The target was a GNAT-family acetyltransferase from Blautia hansenii, or possibly one domain of it, and the binder was a nanobody (VHH) of 125 residues.

Target sequence: MRLKKKDKIFYLRKLPKQDINEVLRLTVRTVEEDYFVGIEEKEQHAFLFHYSDIGKIVFITYGEALERK

Starting nanobody: QVQLVESGGGVVQTGDSLMLSCTVSGHTSSIYSLGWFRQTPRKQREFVAAIGASRGHAIYGNSVKGRFTVSRDNAKNMVYLRMNSLKPEDTAVYFCAVGVSQAGIFTGVEDYDYWGQGTQVTVSS

Predicted complex (target, then binder):
């Protein structure tokens, strides 16, 4: 499966020390050979992931992210 | 636990270069991201740059892109911030930080678990 710019992806943000457990909707901004970057719309924060992170902390569907929450 | 100590701050002139260092100590096998943030009075901490712990990919804030370079030396447990073409607007307390909770490289303050005490950089006009 190939990511493209403007695709929607879902980041399962678990930060126990900050007491955060949430799903963020990101828009893909950058697609490279071994990484990609998503942008969160509200705060415009950037999140850089490796493709091996797909299925672990970042997901193609909201439902998949929720199942891991 | 993890401790971070920044060094290399000081007073410099517009156009100068400066390199900040951050020593990361303590035991952890799960550092994923090493970042630099800065803060001026009355403002929230601003993202400056971050680099991946296992891969050398980096993200830069828009205001520093092209002028600052983040790098790391895993053997020495160090992260560096080389700052070129400094401007008065770069005056701030600079903090290094590490993220240990999630894989990836992040630009949000909340995504970083451990923080240094900060080092002052002052750029005169």
């Amino acid at each position: 499966m190939r990511l493209k710019k403007k695709d929607k992806i879902f980041y399962l943000r678990k930060l126990p020390k900050q007491d955060i457990n949430e799903v963020l909707r990101l828009t893909v901004r950058t697609v490279e050979e071994d990484y990609f970057v998503g942008i969160e719309e509200k705060e415009q924060h950037a999140f850089l992931f490796h493709y091996s992170d797909i299925g672990k902390i970042v997901f193609i569907t909201y439902g998949e992210a929720l199942e891991r929450k | 636990q993890v401790q971070l100590v920044e060094s290399g701050g000081g007073v410099v002139q517009t156009g100068d270069s400066l390199m900040l260092s951050c020593t990361v100590s303590g035991h952890t096998s799960s550092i994923y991201s090493l970042g630099w943030f800065r803060q001026t009075p009355r403002k929230q901490r601003e993202f400056v740059a971050a680099i991946g712990a296992s891969r050398g990919h980096a993200i830069y804030g828009n205001s520093v892109k092209g002028r600052f370079t983040v790098s790391r030396d895993n053997a020495k447990n160090m992260v560096y911030l080389r700052m070129n073409s400094l401007k008065p607007e770069d005056t701030a307390v600079y903090f290094c930080a590490v993220g240990v909770s999630q894989a990836g490289i992040f630009t949000g303050v909340e995504d970083y678990d451990y923080w240094g005490q900060g080092t002052q950089v002052t750029v005169s006009s």

The site, approached by the nanobody's CDR2 and CDR3 loops, centred on two strand segments of the target, Y11 to L15 and H45 to F49, bordered by loop residues including D34, Y35 and H50. Numbering runs sequentially along each chain and follows no antibody scheme. All structures and outcomes were computed rather than measured, so experiments might show different effects. Each variant made one replacement in the best design so far, termed the baseline.

## Q102K

Should Q102K be adopted in CDR3, the prediction ran, the target would be held more weakly. The glutamine had hydrogen-bonded to the backbone of target L12 and rested against target K14, whereas the lysine variant could not be placed with confidence. Lysine has no amide and would bring a positive charge close to K14, either of which may have mattered.

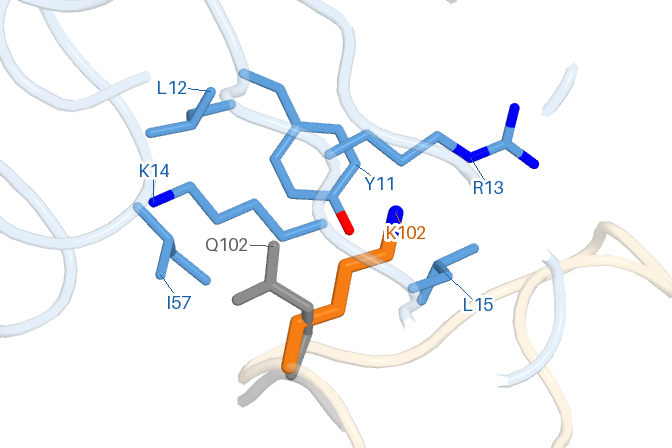
Q102K laid onto the earlier design's pose near target Y11 to L15 and I57, with the old side chain gray, the new one orange and target residues blue. Throughout, dashed lines are the polar contacts of just the one model drawn; the text counts only contacts that most of the models share.

## S101L

The computation for S101L, also in CDR3, gave weaker binding than the baseline. The small serine had lain against target L15. Although leucine might seem a natural partner for another leucine, no reliable pose emerged, perhaps because the position could not accommodate a bulky nonpolar group.

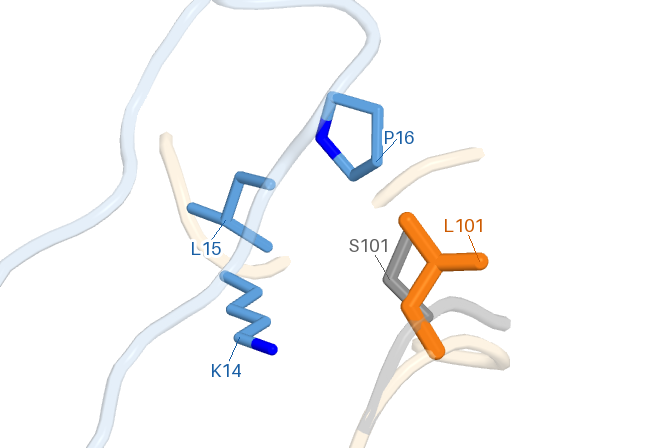
S101L beside target K14, L15 and P16.

## T107R

After T107R in CDR3, the binder showed a predicted loss in affinity. The threonine had nestled against target A46, with one hydrogen bond between the two backbones and a further one to the A46 main chain. The variant's placement was uncertain, and a long, charged arginine plausibly disturbed this close approach.

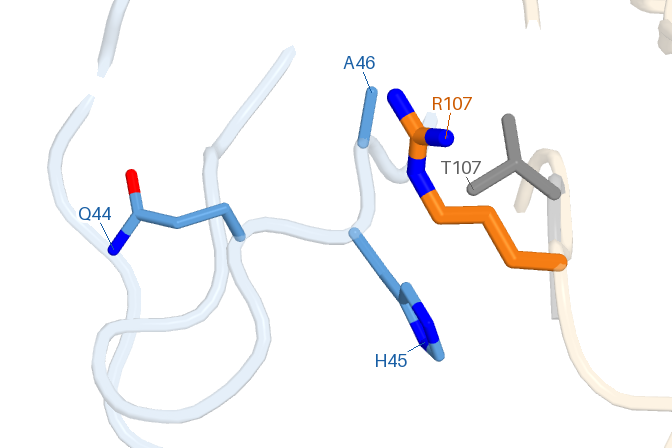
T107R with target Q44, H45 and A46.

## R55Q

With R55Q in CDR2, the target was expected to be held less tightly. The arginine had formed a salt bridge with target D34, and had both touched and hydrogen-bonded to target H50. Glutamine is shorter and neutral, so it could not preserve the charge pair, which may explain why the variant had no dependable pose.

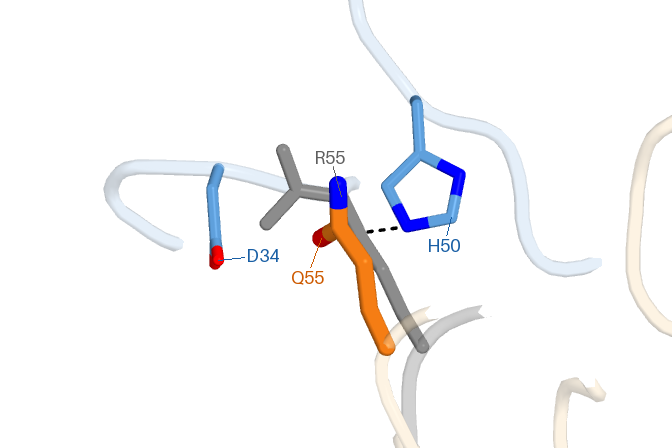
R55Q with target D34 and H50.

## T107M

Weaker binding was computed for T107M. No trustworthy arrangement replaced the threonine's hydrogen bonds to the backbone of target A46. Since neutral methionine had now fared poorly alongside charged arginine, the likelier common cause was added length or the loss of threonine's branched, hydroxyl-bearing side chain.

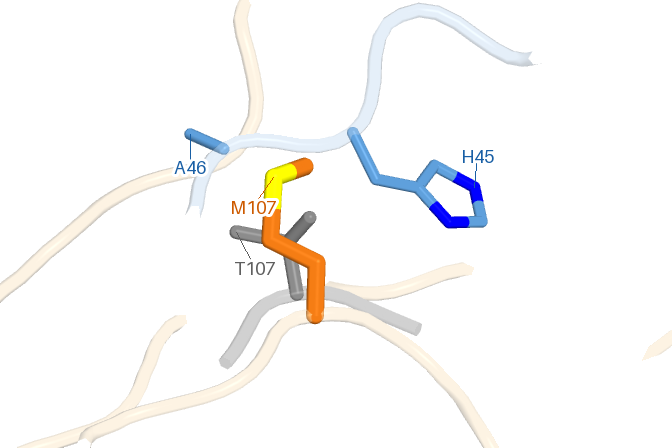
T107M next to target H45 and A46.

## Q102W

Q102W left the binder with lower predicted affinity than the baseline. Where glutamine had bonded to the backbone of target L12, tryptophan introduced a large, rigid ring, and the complex could not be modelled confidently. Its bulk may have fitted poorly, though it also shared with lysine the absence of an amide.

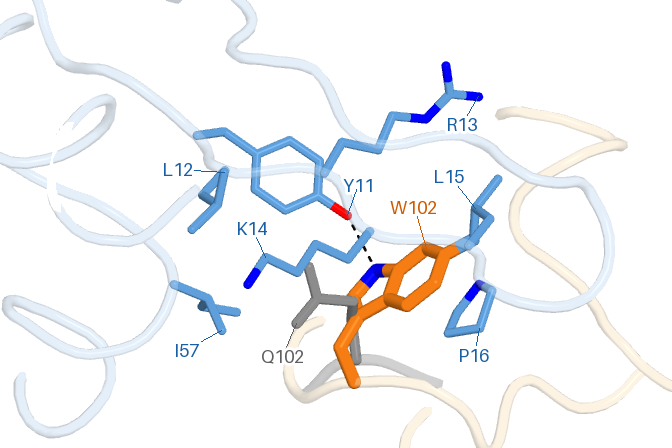
Q102W among target Y11 to P16 and I57.

## H57K

Were H57K adopted in CDR2, the modelled hold on the target would loosen. The histidine had hydrogen-bonded to target D34 while lying against target Y35 and L48. Lysine could in principle pair with D34, but its variant was not reliably positioned. The compact ring, offering both a polar edge and a flat face, probably suited this mixed patch better.

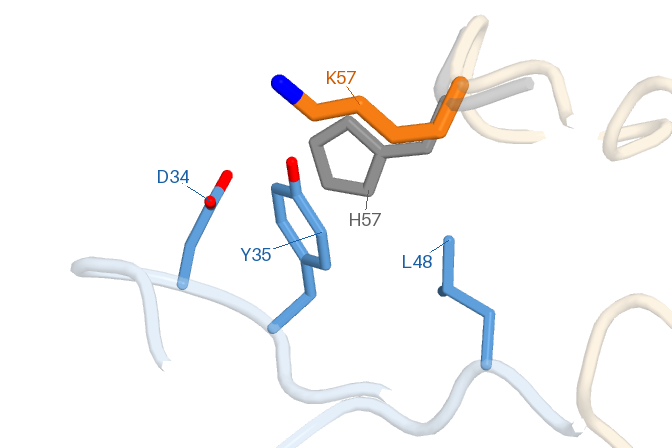
H57K with target D34, Y35 and L48.

## D111P

For D111P in CDR3, the calculation indicated weaker binding. The aspartate had made a salt bridge with target R13. Proline removes that charge and also constrains the backbone, and with no credible pose for the variant the two effects could not be separated.

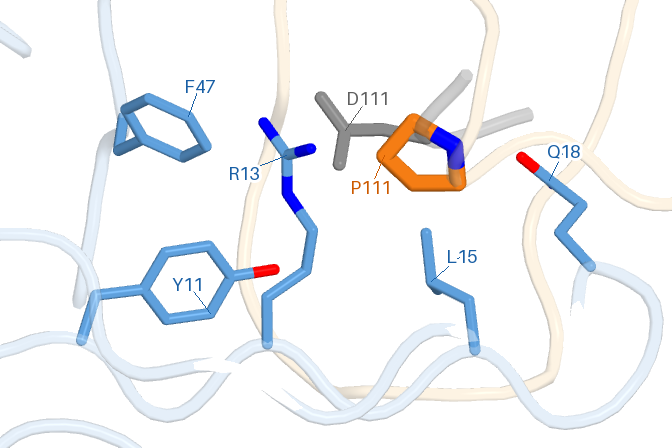
D111P near target Y11, R13, L15, Q18 and F47.

## E110K

After E110K in CDR3, the binder showed a predicted gain in affinity, and the variant became the baseline. The glutamate had formed a salt bridge with target R13 and touched target I20. The lysine instead sat near the like charge of R13, while its backbone hydrogen-bonded to target Q18. That new bond may have helped, but these contacts did not readily explain why exchanging attraction for apparent repulsion was favorable.

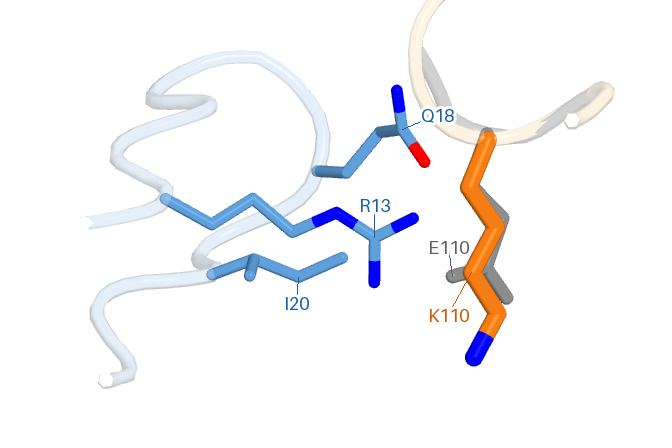
E110K with target R13, Q18 and I20.

## K110N

Should the new lysine give way to asparagine, in K110N, the target was predicted to be held far more weakly. The lysine's backbone had bonded to target Q18, but the asparagine variant lacked a convincing pose. Asparagine would have relieved any repulsion from target R13 and, like lysine, carries no negative charge. Simply removing the original glutamate therefore seemed insufficient, and lysine's length or charge may have contributed.

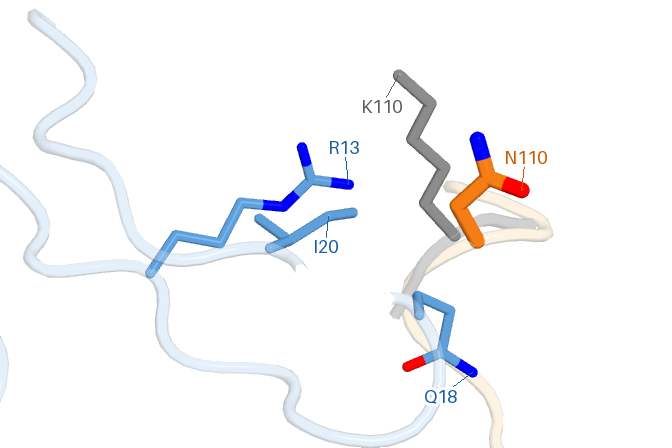
K110N with target R13, Q18 and I20.

## S101E

Much weaker binding was computed for S101E. In this baseline the serine only grazed target K14, L15 and P16. The glutamate lay against target L15 and K17 and hydrogen-bonded to the K17 backbone, while binder Q102 gained contact with target I57. These additions did not account for the loss, and showed that a more extensive interface need not be a more favorable one.

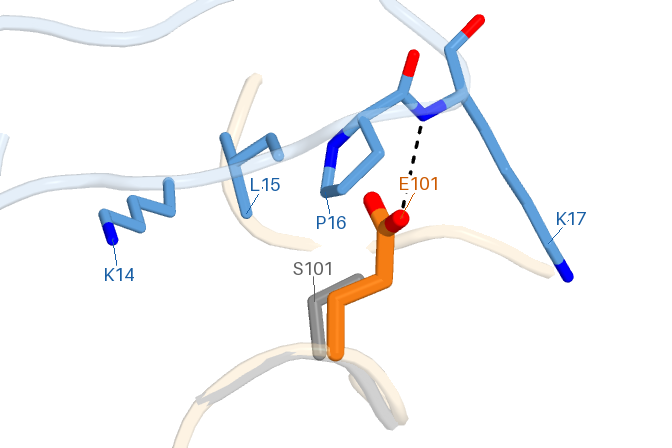
S101E alongside target K14, L15, P16 and K17.

## F106M

Following F106M in CDR3, predicted affinity fell below that of the baseline. Both phenylalanine and methionine rested against target F47, so the contact itself survived. A flexible thioether chain presumably matched that aromatic partner less well than a flat, rigid ring did.

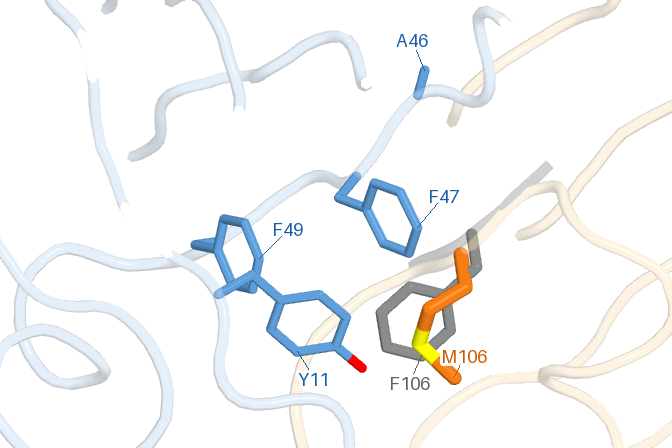
F106M with target Y11, A46, F47 and F49.

## F106I

With F106I, the target was expected to be held far less tightly. The phenylalanine's contact with target F47 gave way to an unresolved pose. Isoleucine is hydrophobic but shorter and branched near the backbone, and may have been unable to reach F47 as methionine had. Together, these variants suggested that shape mattered here beyond hydrophobicity.

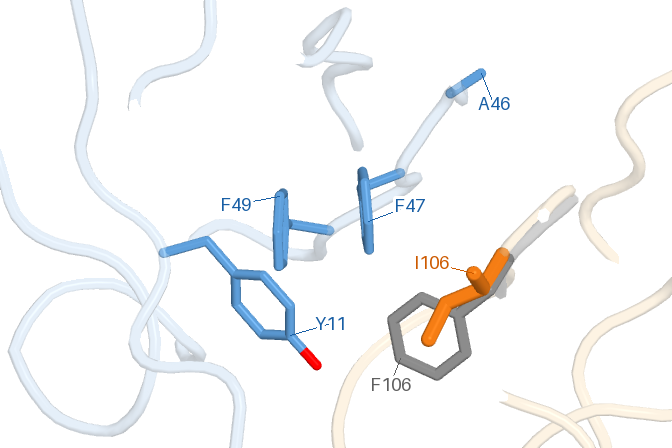
F106I with target Y11, A46, F47 and F49.

## Y114M

The computed result of Y114M, at the end of CDR3, was weaker binding. The tyrosine had lain along target K17 and hydrogen-bonded to it, whereas methionine merely brushed that residue. Losing both the hydroxyl and the broad ring, which can support a lysine side chain, was a plausible cause.

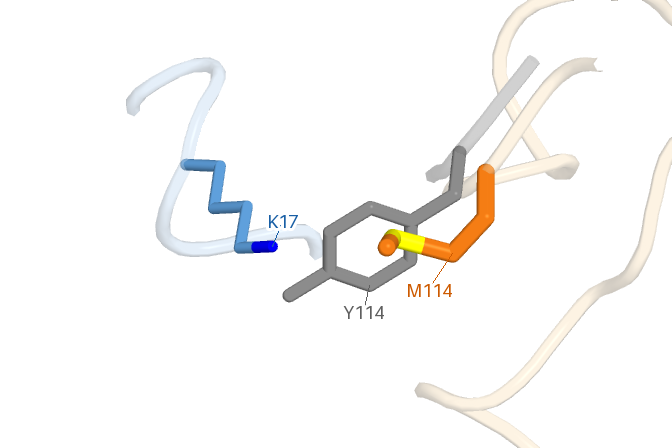
Y114M beside target K17.

## Y114I

After Y114I, the binder likewise showed a modelled loss in affinity. The tyrosine's hydrogen bond and surface contact with target K17 disappeared, and isoleucine made no persistent contact with the target. Neither aliphatic residue, it appeared, could stand in for a polar aromatic one in this baseline.

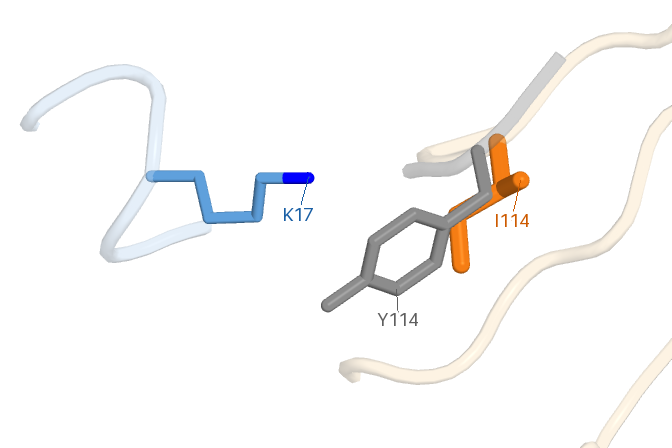
Y114I beside target K17.

## Q102M

Should Q102M be adopted, the predicted hold on the target would be much weaker. The glutamine still bonded to the backbone of target L12 and touched target K14, but the methionine variant could not be located reliably. Methionine is close to glutamine in size and uncharged, so the missing amide was the simplest explanation common to it, lysine and tryptophan.

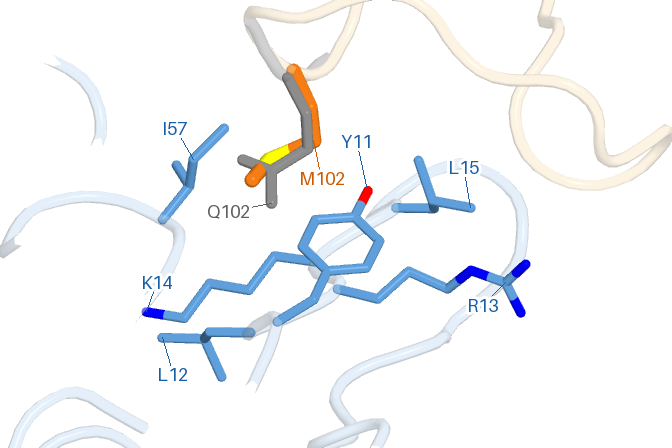
Q102M among target Y11 to L15 and I57.

## I105V

Tighter binding was computed for I105V in CDR3, which was carried forward into the baseline alongside K110. Isoleucine and valine each lay against target L48 and shared a main-chain hydrogen bond with it, so the contacts did not explain the gain. Valine keeps the branching that favors an extended backbone, and being one carbon smaller it may have fitted more easily.

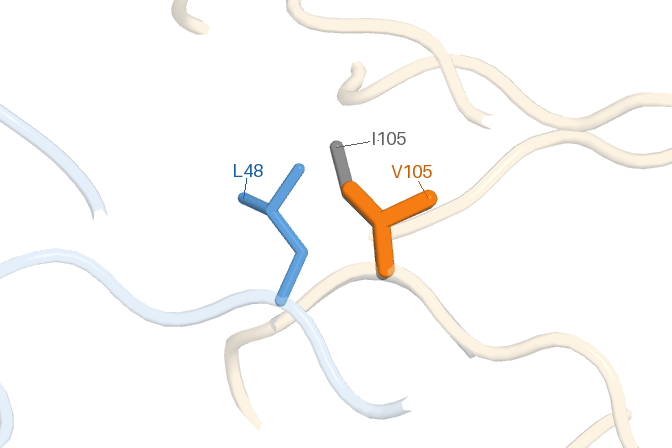
I105V against target L48.

## S101D

After S101D, the binder showed a predicted gain in affinity over the baseline, and the replacement was kept. The serine had touched target L15, whereas the aspartate formed a salt bridge with target R13 and both contacted and hydrogen-bonded to target Y11. Elsewhere, binder Q102 gained contact with Y11 and a hydrogen bond to it through its own backbone, binder H57 bonded to target H50, and binder K110 lost its bond to target Q18.

These changes suggested that the interface had resettled. Charge alone seemed an insufficient explanation, because glutamate had fared so poorly, albeit before I105V. The shorter aspartate may have placed its carboxylate within reach of Y11 and R13, while glutamate extended towards K17 and leucine offered no polar group.

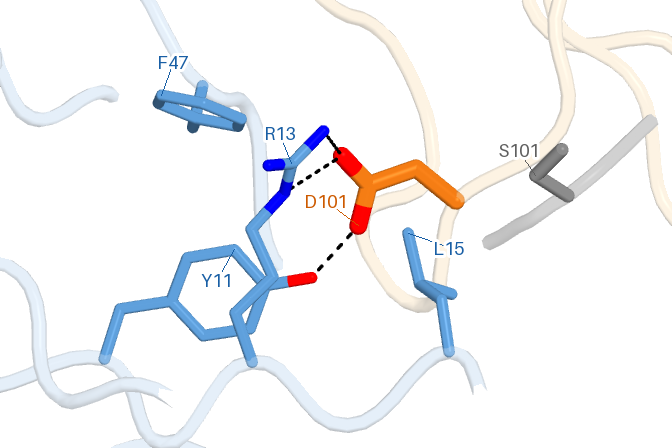
S101D with target Y11, R13, L15 and F47, the old binder laid onto the new pose.

## The resulting design and the target's preferences

The best design overall combined E110K, I105V and S101D. It was predicted to bind far better than the starting nanobody, and its interface was modelled with confidence.

Final nanobody: QVQLVESGGGVVQTGDSLMLSCTVSGHTSSIYSLGWFRQTPRKQREFVAAIGASRGHAIYGNSVKGRFTVSRDNAKNMVYLRMNSLKPEDTAVYFCAVGVDQAGVFTGVKDYDYWGQGTQVTVSS

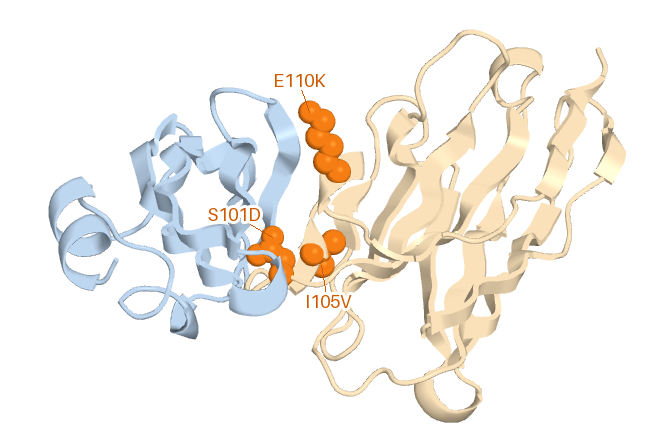
The whole final complex, with the target pale blue, the binder pale orange and the side chains that differ from the start as orange spheres.

The predictions favored a CDR3 that ran closely along the target's strands. Binder G104 and V105 made main-chain hydrogen bonds with target L48, and binder T107 did so with target A46. This stretch was best served by a small branched residue at 105, an aromatic ring at 106 against target F47, and threonine at 107. Binder A103 lay against target Y11, F47 and F49, although it was never varied.

Around target Y11, L12 and R13, the predictions favored precisely placed polar groups: a short carboxylate at binder position 101, the glutamine amide at 102 and aspartate at 111, with both aspartates pairing with R13. In CDR2 they favored retaining H57, which met target D34, Y35, L48 and H50, and R55, which ended up engaging H50 without its original salt bridge. Binder I59, also unvaried, added contact with L48. Lysine at 110 and tyrosine at 114 were preferred when tested, though neither was among the final contacts.

The replacements to avoid, on these predictions, were longer side chains at 101 and 107, loss of the amide at 102, aliphatic residues at 106 and 114, proline at 111, asparagine at 110, glutamine at 55 and lysine at 57.